# Side-chain changes in a minibinder against Photobacterium ToxS

The binder covers a surface of the transmembrane regulatory protein ToxS from Photobacterium where a helix, several strands and their neighboring loops meet. It is a helical minibinder of 94 residues that starts with most of its contacts on helix 4. All structures and outcomes here are computed predictions of binding, and none has been measured.

Target sequence: MSVKTKHSHFSVFCKQYWAFIVLALSTSFSAWLYFSSDYKQEQLLMSREWQSMSVSRIEAMQLEQLGMLRRVEQSSHVVYLPNKTYSRITLLKLFSESEQPLTLHISESGKWDISGGYLLTEPLEFKDITSGQNKDFQSHHLAIVKQVFRMDAQQSRRIDIINKKSLLLTSLTYGSSILYSL

Starting binder sequence: SIKRAIAGNIRALKFQLEGGIIKSEELLEEADEALEEEDPKKMAEAGQDIAARMLEKANEVEPESEEQAKRKQKTKLIIIHNIFQLAAYKDQLN

This is the structural model for those sequences.
Amino acid sequence: MSVKTKHSHFSVFCKQYWAFIVLALSTSFSAWLYFSSDYKQEQLLMSREWQSMSVSRIEAMQLEQLGMLRRVEQSSHVVYLPNKTYSRITLLKLFSESEQPLTLHISESGKWDISGGYLLTEPLEFKDITSGQNKDFQSHHLAIVKQVFRMDAQQSRRIDIINKKSLLLTSLTYGSSILYSL
Amino acid sequence: SIKRAIAGNIRALKFQLEGGIIKSEELLEEADEALEEEDPKKMAEAGQDIAARMLEKANEVEPESEEQAKRKQKTKLIIIHNIFQLAAYKDQLN
Repeated sequence: MSVKTKHSHFSVFCKQYWAFIVLALSTSFSAWLYFSSDYKQEQLLMSREWQSMSVSRIEAMQLEQLGMLRRVEQSSHVVYLPNKTYSRITLLKLFSESEQPLTLHISESGKWDISGGYLLTEPLEFKDITSGQNKDFQSHHLAIVKQVFRMDAQQSRRIDIINKKSLLLTSLTYGSSILYSL
Repeated sequence: SIKRAIAGNIRALKFQLEGGIIKSEELLEEADEALEEEDPKKMAEAGQDIAARMLEKANEVEPESEEQAKRKQKTKLIIIHNIFQLAAYKDQLN
């Protein structure tokens, strides 16, 4: 009737064995959830054309570095393709106090991927064309605007699904943007 | 969801204050207060004020190296981007 010490050793060994099994199952389940979530986000991203439209009205004293810029109208369209490439076209209209806008067409393409709930983009082509004339904007003001949008295009962003037709993309360093489905 | 987007822009500004070339405990505290604002329009306006003052402070930085000069320029572009986005979000709330 002295089985107590044997049960103690056997119980400790069994607990260690079960602990490894639980860890393996938990790790496997976590991996499954991780890959399943990314796959669903990829399918959603590819399923639609996404767009962004906005109007930024700028008070004169806030951005003296951009001269007489008073309003920026932005319209973007982006498509994420199954071959892991994307294409984005952005139209920017830059207004001063005069009513003649300067129009900037930005065409961007490159590679995309989703990893851990983040949209990773690698722009491979970034081209812009300026049309119209406005004496209130000098070439260095336009260069700043182009650089701002070029840096914006280079960001990794966390994907948050707001609903079936809208996404919130958040960069820790460059802020958030909202995309809407057509 | 616009409020969440505005909060994202203010957090990006806060990130620049915590680890960047601009150091201001006052602006960092104001960013935290802005994140607690319930009215999204007032939140965006606070963010715009913070960003404008950050840009002014960034312009006052005298770079000691070419690397620091590139970092200053990058910081300024980030701030300008957030000003555009906050202005756009404020307009959408009208």

Changes always refer to the binder. Each design is built on, and compared with, the best design so far.

## Design 1

N9H, I80W and D91Y introduce aromatic rings. Originally, Asn9 grazes target Gly175 and Ser176, Ile80 rests on target Val148, and Asp91 forms a salt bridge with target Arg57. The design ranks far lower. Trp80 spreads onto target Leu63, Gln65 and Ile144, while Tyr91 touches target Val55 and Arg57 without pairing charges. Crowding or the lost salt bridge may outweigh the added contact.

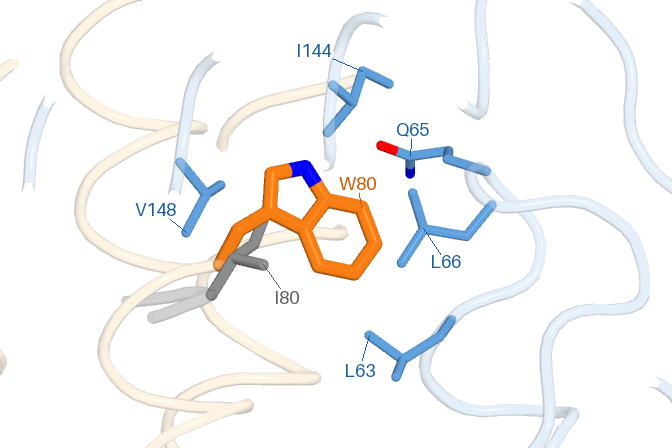
I80W, with the old side chain gray, the new one orange, and target Leu63, Gln65, Leu66, Ile144 and Val148 blue. Throughout, dashed lines are the polar contacts of just the one model drawn; the text follows the consensus of the predictions, so the two can differ.

## Design 2

L77I alters a leucine lying against target Gln147, Val148 and Met151, and N82K replaces an asparagine skimming target Tyr174 and Gly175. The calculation disfavors the pair. Ile77 adds target Ile144, and Lys82 hydrogen-bonds to the backbone of target Tyr174, but binder His81 loses its packing against target Asp152. A β-branched residue may suit this helical position less well.

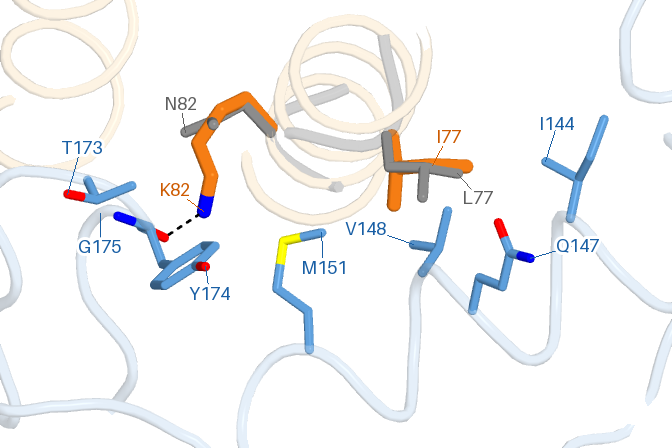
L77I and N82K beside target Ile144, Val148, Met151 and Tyr174.

## Design 3

A5H and N9Q modify helix 1, where Ala5 touches target Ile178 and Asn9 makes only marginal contact. The rank is essentially unchanged, and the starting design is retained. His5 hydrogen-bonds to target Ser176, perhaps offsetting packing lost elsewhere.

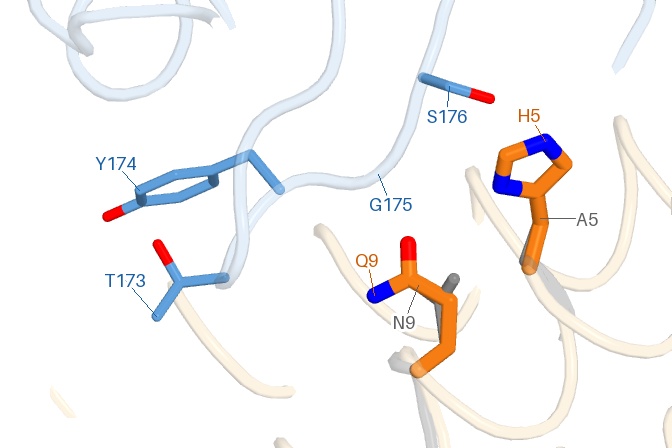
A5H and N9Q near target Thr173 to Ser176, with the old binder laid onto the new pose.

## Design 4

A12Q, F15M and L55F replace residues that meet target Tyr174, Thr173 and Gln65, respectively. This combination is strongly disfavored. No reliable binding arrangement emerges, so contacts cannot explain the result.

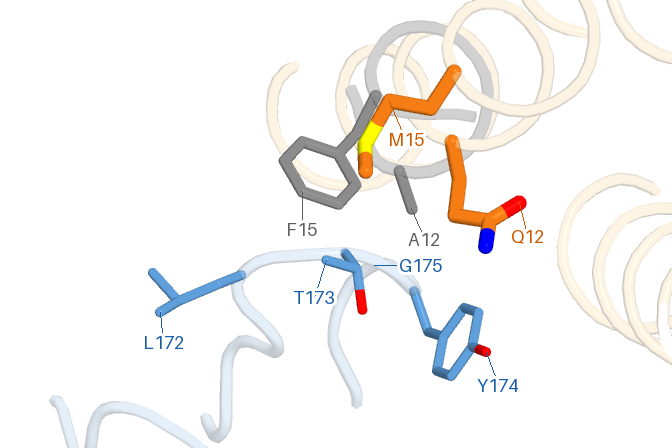
A12Q and F15M beside target Leu172 to Gly175.

## Design 5

N9R and A12H enlarge Asn9, near target Gly175, and Ala12, against target Tyr174. The result ranks far below the starting design. Arg9 hydrogen-bonds to the backbone of target Thr173, but His12 finds no stable partner, and binder Ser1, Ala5 and Phe15 lose their packing. The added bulk may displace helix 1.

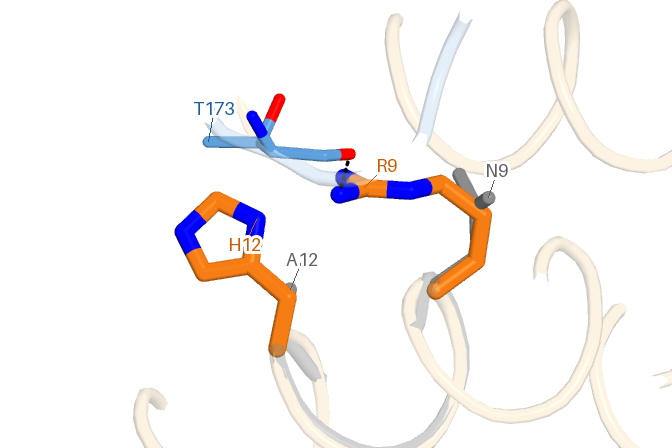
N9R and A12H near target Thr173, with the old binder laid onto the new pose.

## Design 6

L77E and I80V alter residues that share target Val148, while Y89N replaces a tyrosine hydrogen-bonded to the backbone of target Ser176. The design ranks lower. Val80 retains target Val148, but Glu77 loses it and Asn89 disengages. A carboxylate probably suits this largely nonpolar patch poorly, although its effect is not isolated.

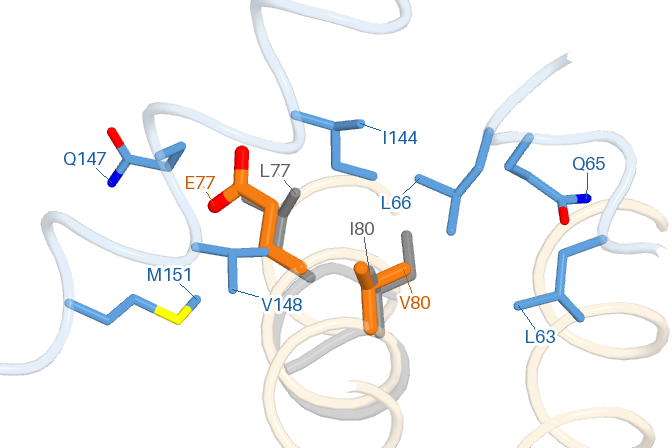
L77E and I80V among target Leu66, Gln147, Val148 and Met151.

## Design 7

F84N, K90L and D91N fall in helix 4. Phe84 nestles among target Ile58, Leu66, Leu69, Val72, Val148 and Phe149, Lys90 lacks a lasting contact, and Asp91 pairs with target Arg57. The calculation heavily disfavors the design and cannot place it reliably. Emptying the hydrophobic pocket is a likely cause.

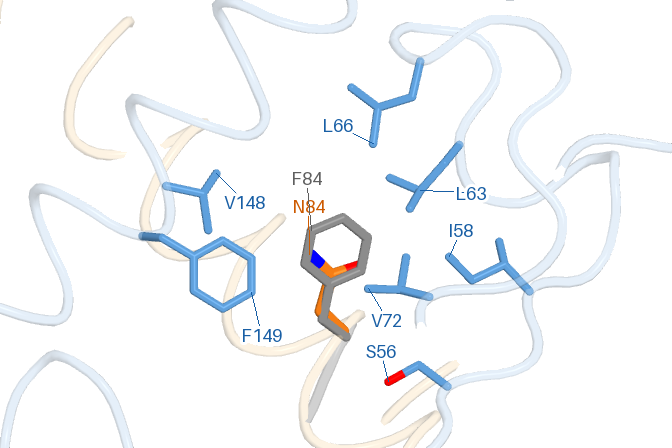
F84N laid onto the earlier pose, among target Ile58, Leu66, Val72, Val148 and Phe149.

## Design 8

A12L, I78R and A87Q lengthen interface side chains. Ala12 touches target Tyr174, Ile78 spans target Met151 and Tyr174, and Ala87 meets target Ser56. The rank falls sharply. No dependable complex is predicted, so crowding and a buried charge remain conjectures.

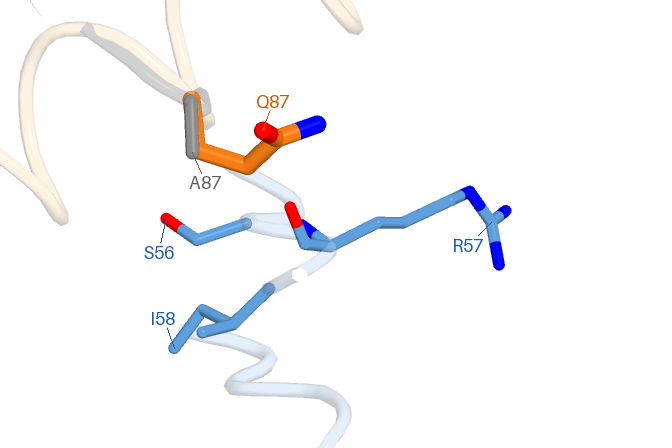
A87Q laid onto the earlier pose, beside target Ser56, Arg57 and Ile58.

## Design 9

F15Y adds a hydroxyl to the ring touching target Thr173, and Q48L replaces a helix 3 glutamine that brushes target Gln62. The design ranks higher, and both changes are carried forward. Tyr15 covers target Leu172 and Thr173, while Leu48 meets target Met61. Broader nonpolar contact at either site could account for the gain.

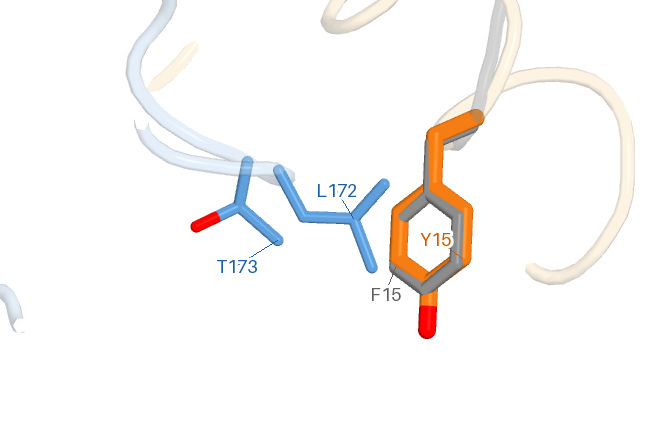
F15Y beside target Leu172 and Thr173.

## Design 10

G8H, A52K and K74R involve three helices. Gly8 lightly contacts target Gly175 and Ser176, Ala52 just reaches target Met61, and Lys74 lies against target Met151. The calculation favors this set, making it the best design so far. His8 reaches target Thr170, Lys52 lies along target Met61 and hydrogen-bonds to its backbone, and Arg74 retains target Met151. Binder Ala5 and Asn9 gain hydrogen bonds to target Ser176. Filling loosely occupied sites plausibly helps.

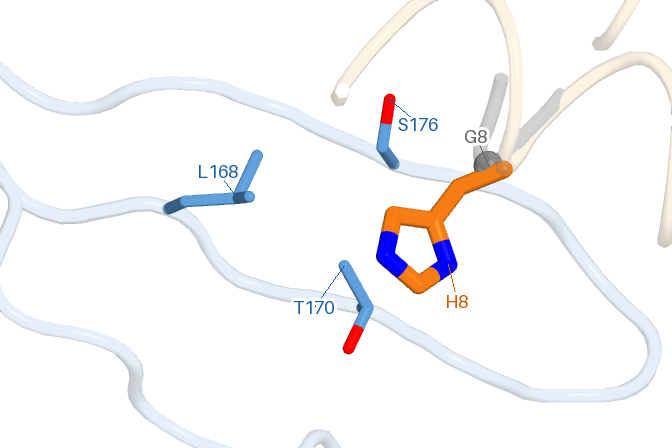
G8H beside target Leu168, Thr170 and Ser176.

## Design 11

K52Q, I78F and Y89R replace the lysine on target Met61, the isoleucine on target Tyr174, and the tyrosine on target Ser176 and Ile178. The design ranks much lower. Phe78 adds target Thr173, but Gln52 lacks the lysine's hydrogen bond, and Arg89 keeps only the bond to the target Ser176 backbone. These losses, with loosening along helix 1, may explain the drop.

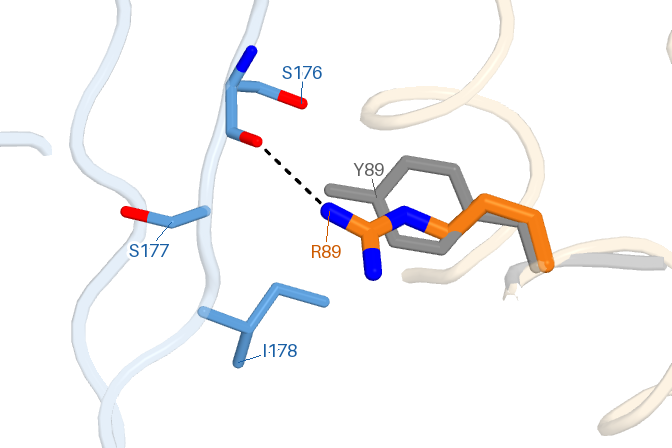
Y89R beside target Ser176, Ser177 and Ile178.

## Design 12

R4V, R74H and I78V shorten residues touching target Leu168, Met151 and Tyr174, respectively. The calculation shows no clear preference, so design 10 stays. Val4 nearly loses its partner, whereas His74 and Val78 keep theirs, suggesting some tolerance at these positions.

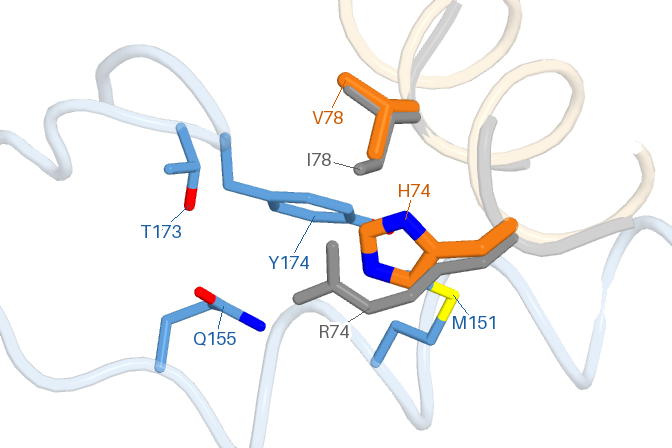
I78V and R74H beside target Met151, Gln155, Thr173 and Tyr174.

## Design 13

S1R, A5I and I83V are made together. Ser1 grazes target Ile162, Ala5 engages target Ser176 and Ile178, and Ile83 spans target Met61 and Leu63. The changes are disfavored. Arg1 has no stable partner, and Val83 loses target Leu63. Ile5 adds target Leu168, but its bulk may disturb binder Asn9, whose hydrogen bonds to target Ser176 disappear.

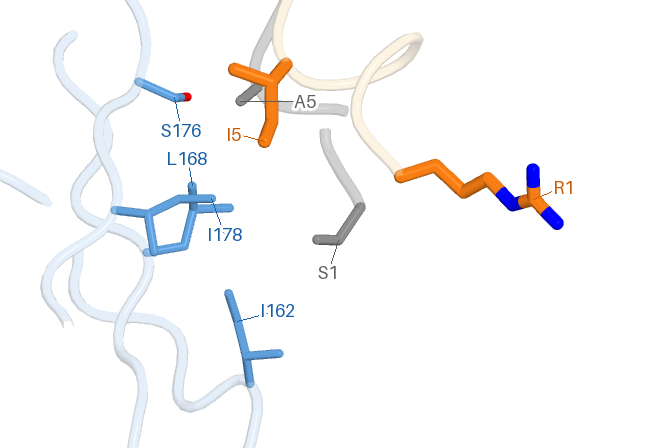
A5I and S1R beside target Ile162, Leu168, Ser176 and Ile178.

## Design 14

N9Y, A12R and K52E replace the asparagine bonded to target Ser176, the alanine skimming target Leu172 to Gly175, and the lysine bonded to target Met61. The design ranks far lower. The binder shifts, with Tyr9 and Glu52 bonding to the target backbone at Tyr174 and Gln62, respectively. Binder Arg4 and Ala5 lose their contacts, suggesting that helix 1 cannot accommodate the bulk.

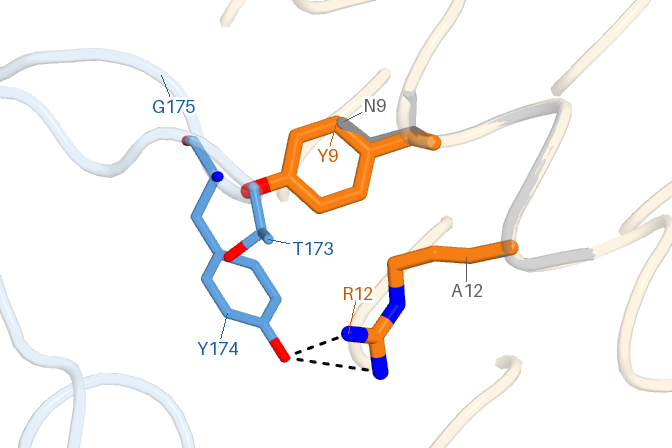
N9Y and A12R near target Thr173 to Gly175, with the old binder laid onto the new pose.

## Design 15

A88W, Y89H and D91N cluster late in helix 4. Ala88 brushes target Ser54 to Ser56, Tyr89 engages target Ser176 and Ile178, and Asp91 meets target Val55 and Arg57. The rank holds about level, and the changes are not kept. His89 disengages and the salt bridge disappears, but Trp88 covers target Ser54 and Val55, possibly compensating.

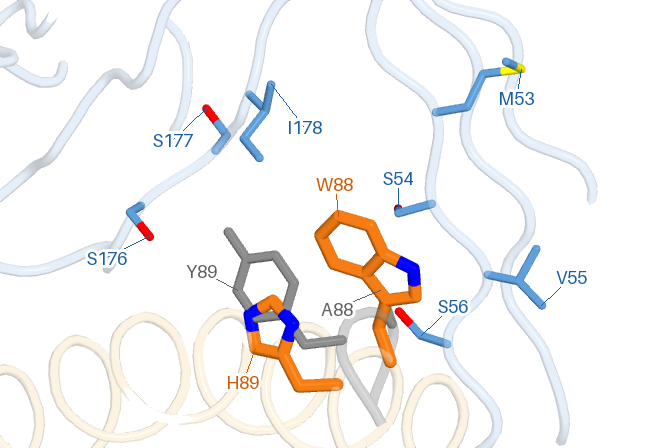
A88W and Y89H beside target Ser54, Val55, Ser176 and Ile178.

## Design 16

A12Q, L77V and Y89M alter the alanine near target Thr173, the leucine on target Gln147, Val148 and Met151, and the tyrosine bonded to target Ser176. The calculation strongly disfavors them. Gln12 touches target Thr173 and Val77 keeps its partners, but Met89 makes no hydrogen bonds, and binder Arg4 and Ala5 lose their contacts. Design 15 tolerates similar losses, so contacts alone do not explain this result.

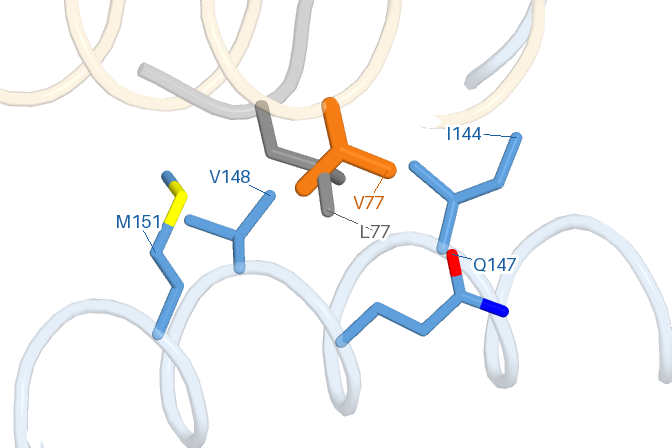
L77V beside target Ile144, Gln147, Val148 and Met151.

## What the predictions favor

Design 10 is the best overall. It carries G8H, F15Y, Q48L, A52K and K74R, ranks far above the start, and has a confidently predicted interface.

Final binder sequence: SIKRAIAHNIRALKYQLEGGIIKSEELLEEADEALEEEDPKKMAEAGLDIAKRMLEKANEVEPESEEQAKRKQRTKLIIIHNIFQLAAYKDQLN

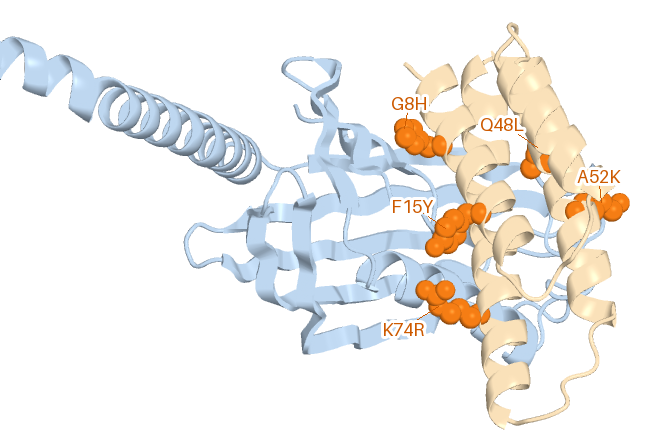
The final complex, with the target pale blue, the binder pale orange, and side chains that differ from the start as orange spheres.

The predictions favor a largely hydrophobic core on binder helix 4. Phe84 fills the target pocket around Ile58 and Phe149, Leu77 and Ile80 cover target Val148, and His81 hydrogen-bonds to the backbone of target Tyr174. Around this core, they favor binder Leu48 and Lys52 on target Met61, and binder His8 and Tyr15 along target Thr170, Leu172 and Thr173. Binder Ala5, Asn9, Gln85 and Tyr89 supply hydrogen bonds to target Ser176.

Because changes always come in groups, the cautions are inferences. Binder position 12 appears best kept small, since every design enlarging it ranks far lower, as does every design with a ring or arginine at position 9. Designs with a charged or β-branched residue at 77, tryptophan at 80, or asparagine at 84 are also disfavored. Positions 4, 74 and 78 appear to accept shorter side chains. Overall, the predictions favor extending the edges of the interface while preserving its core and the seating of helix 1.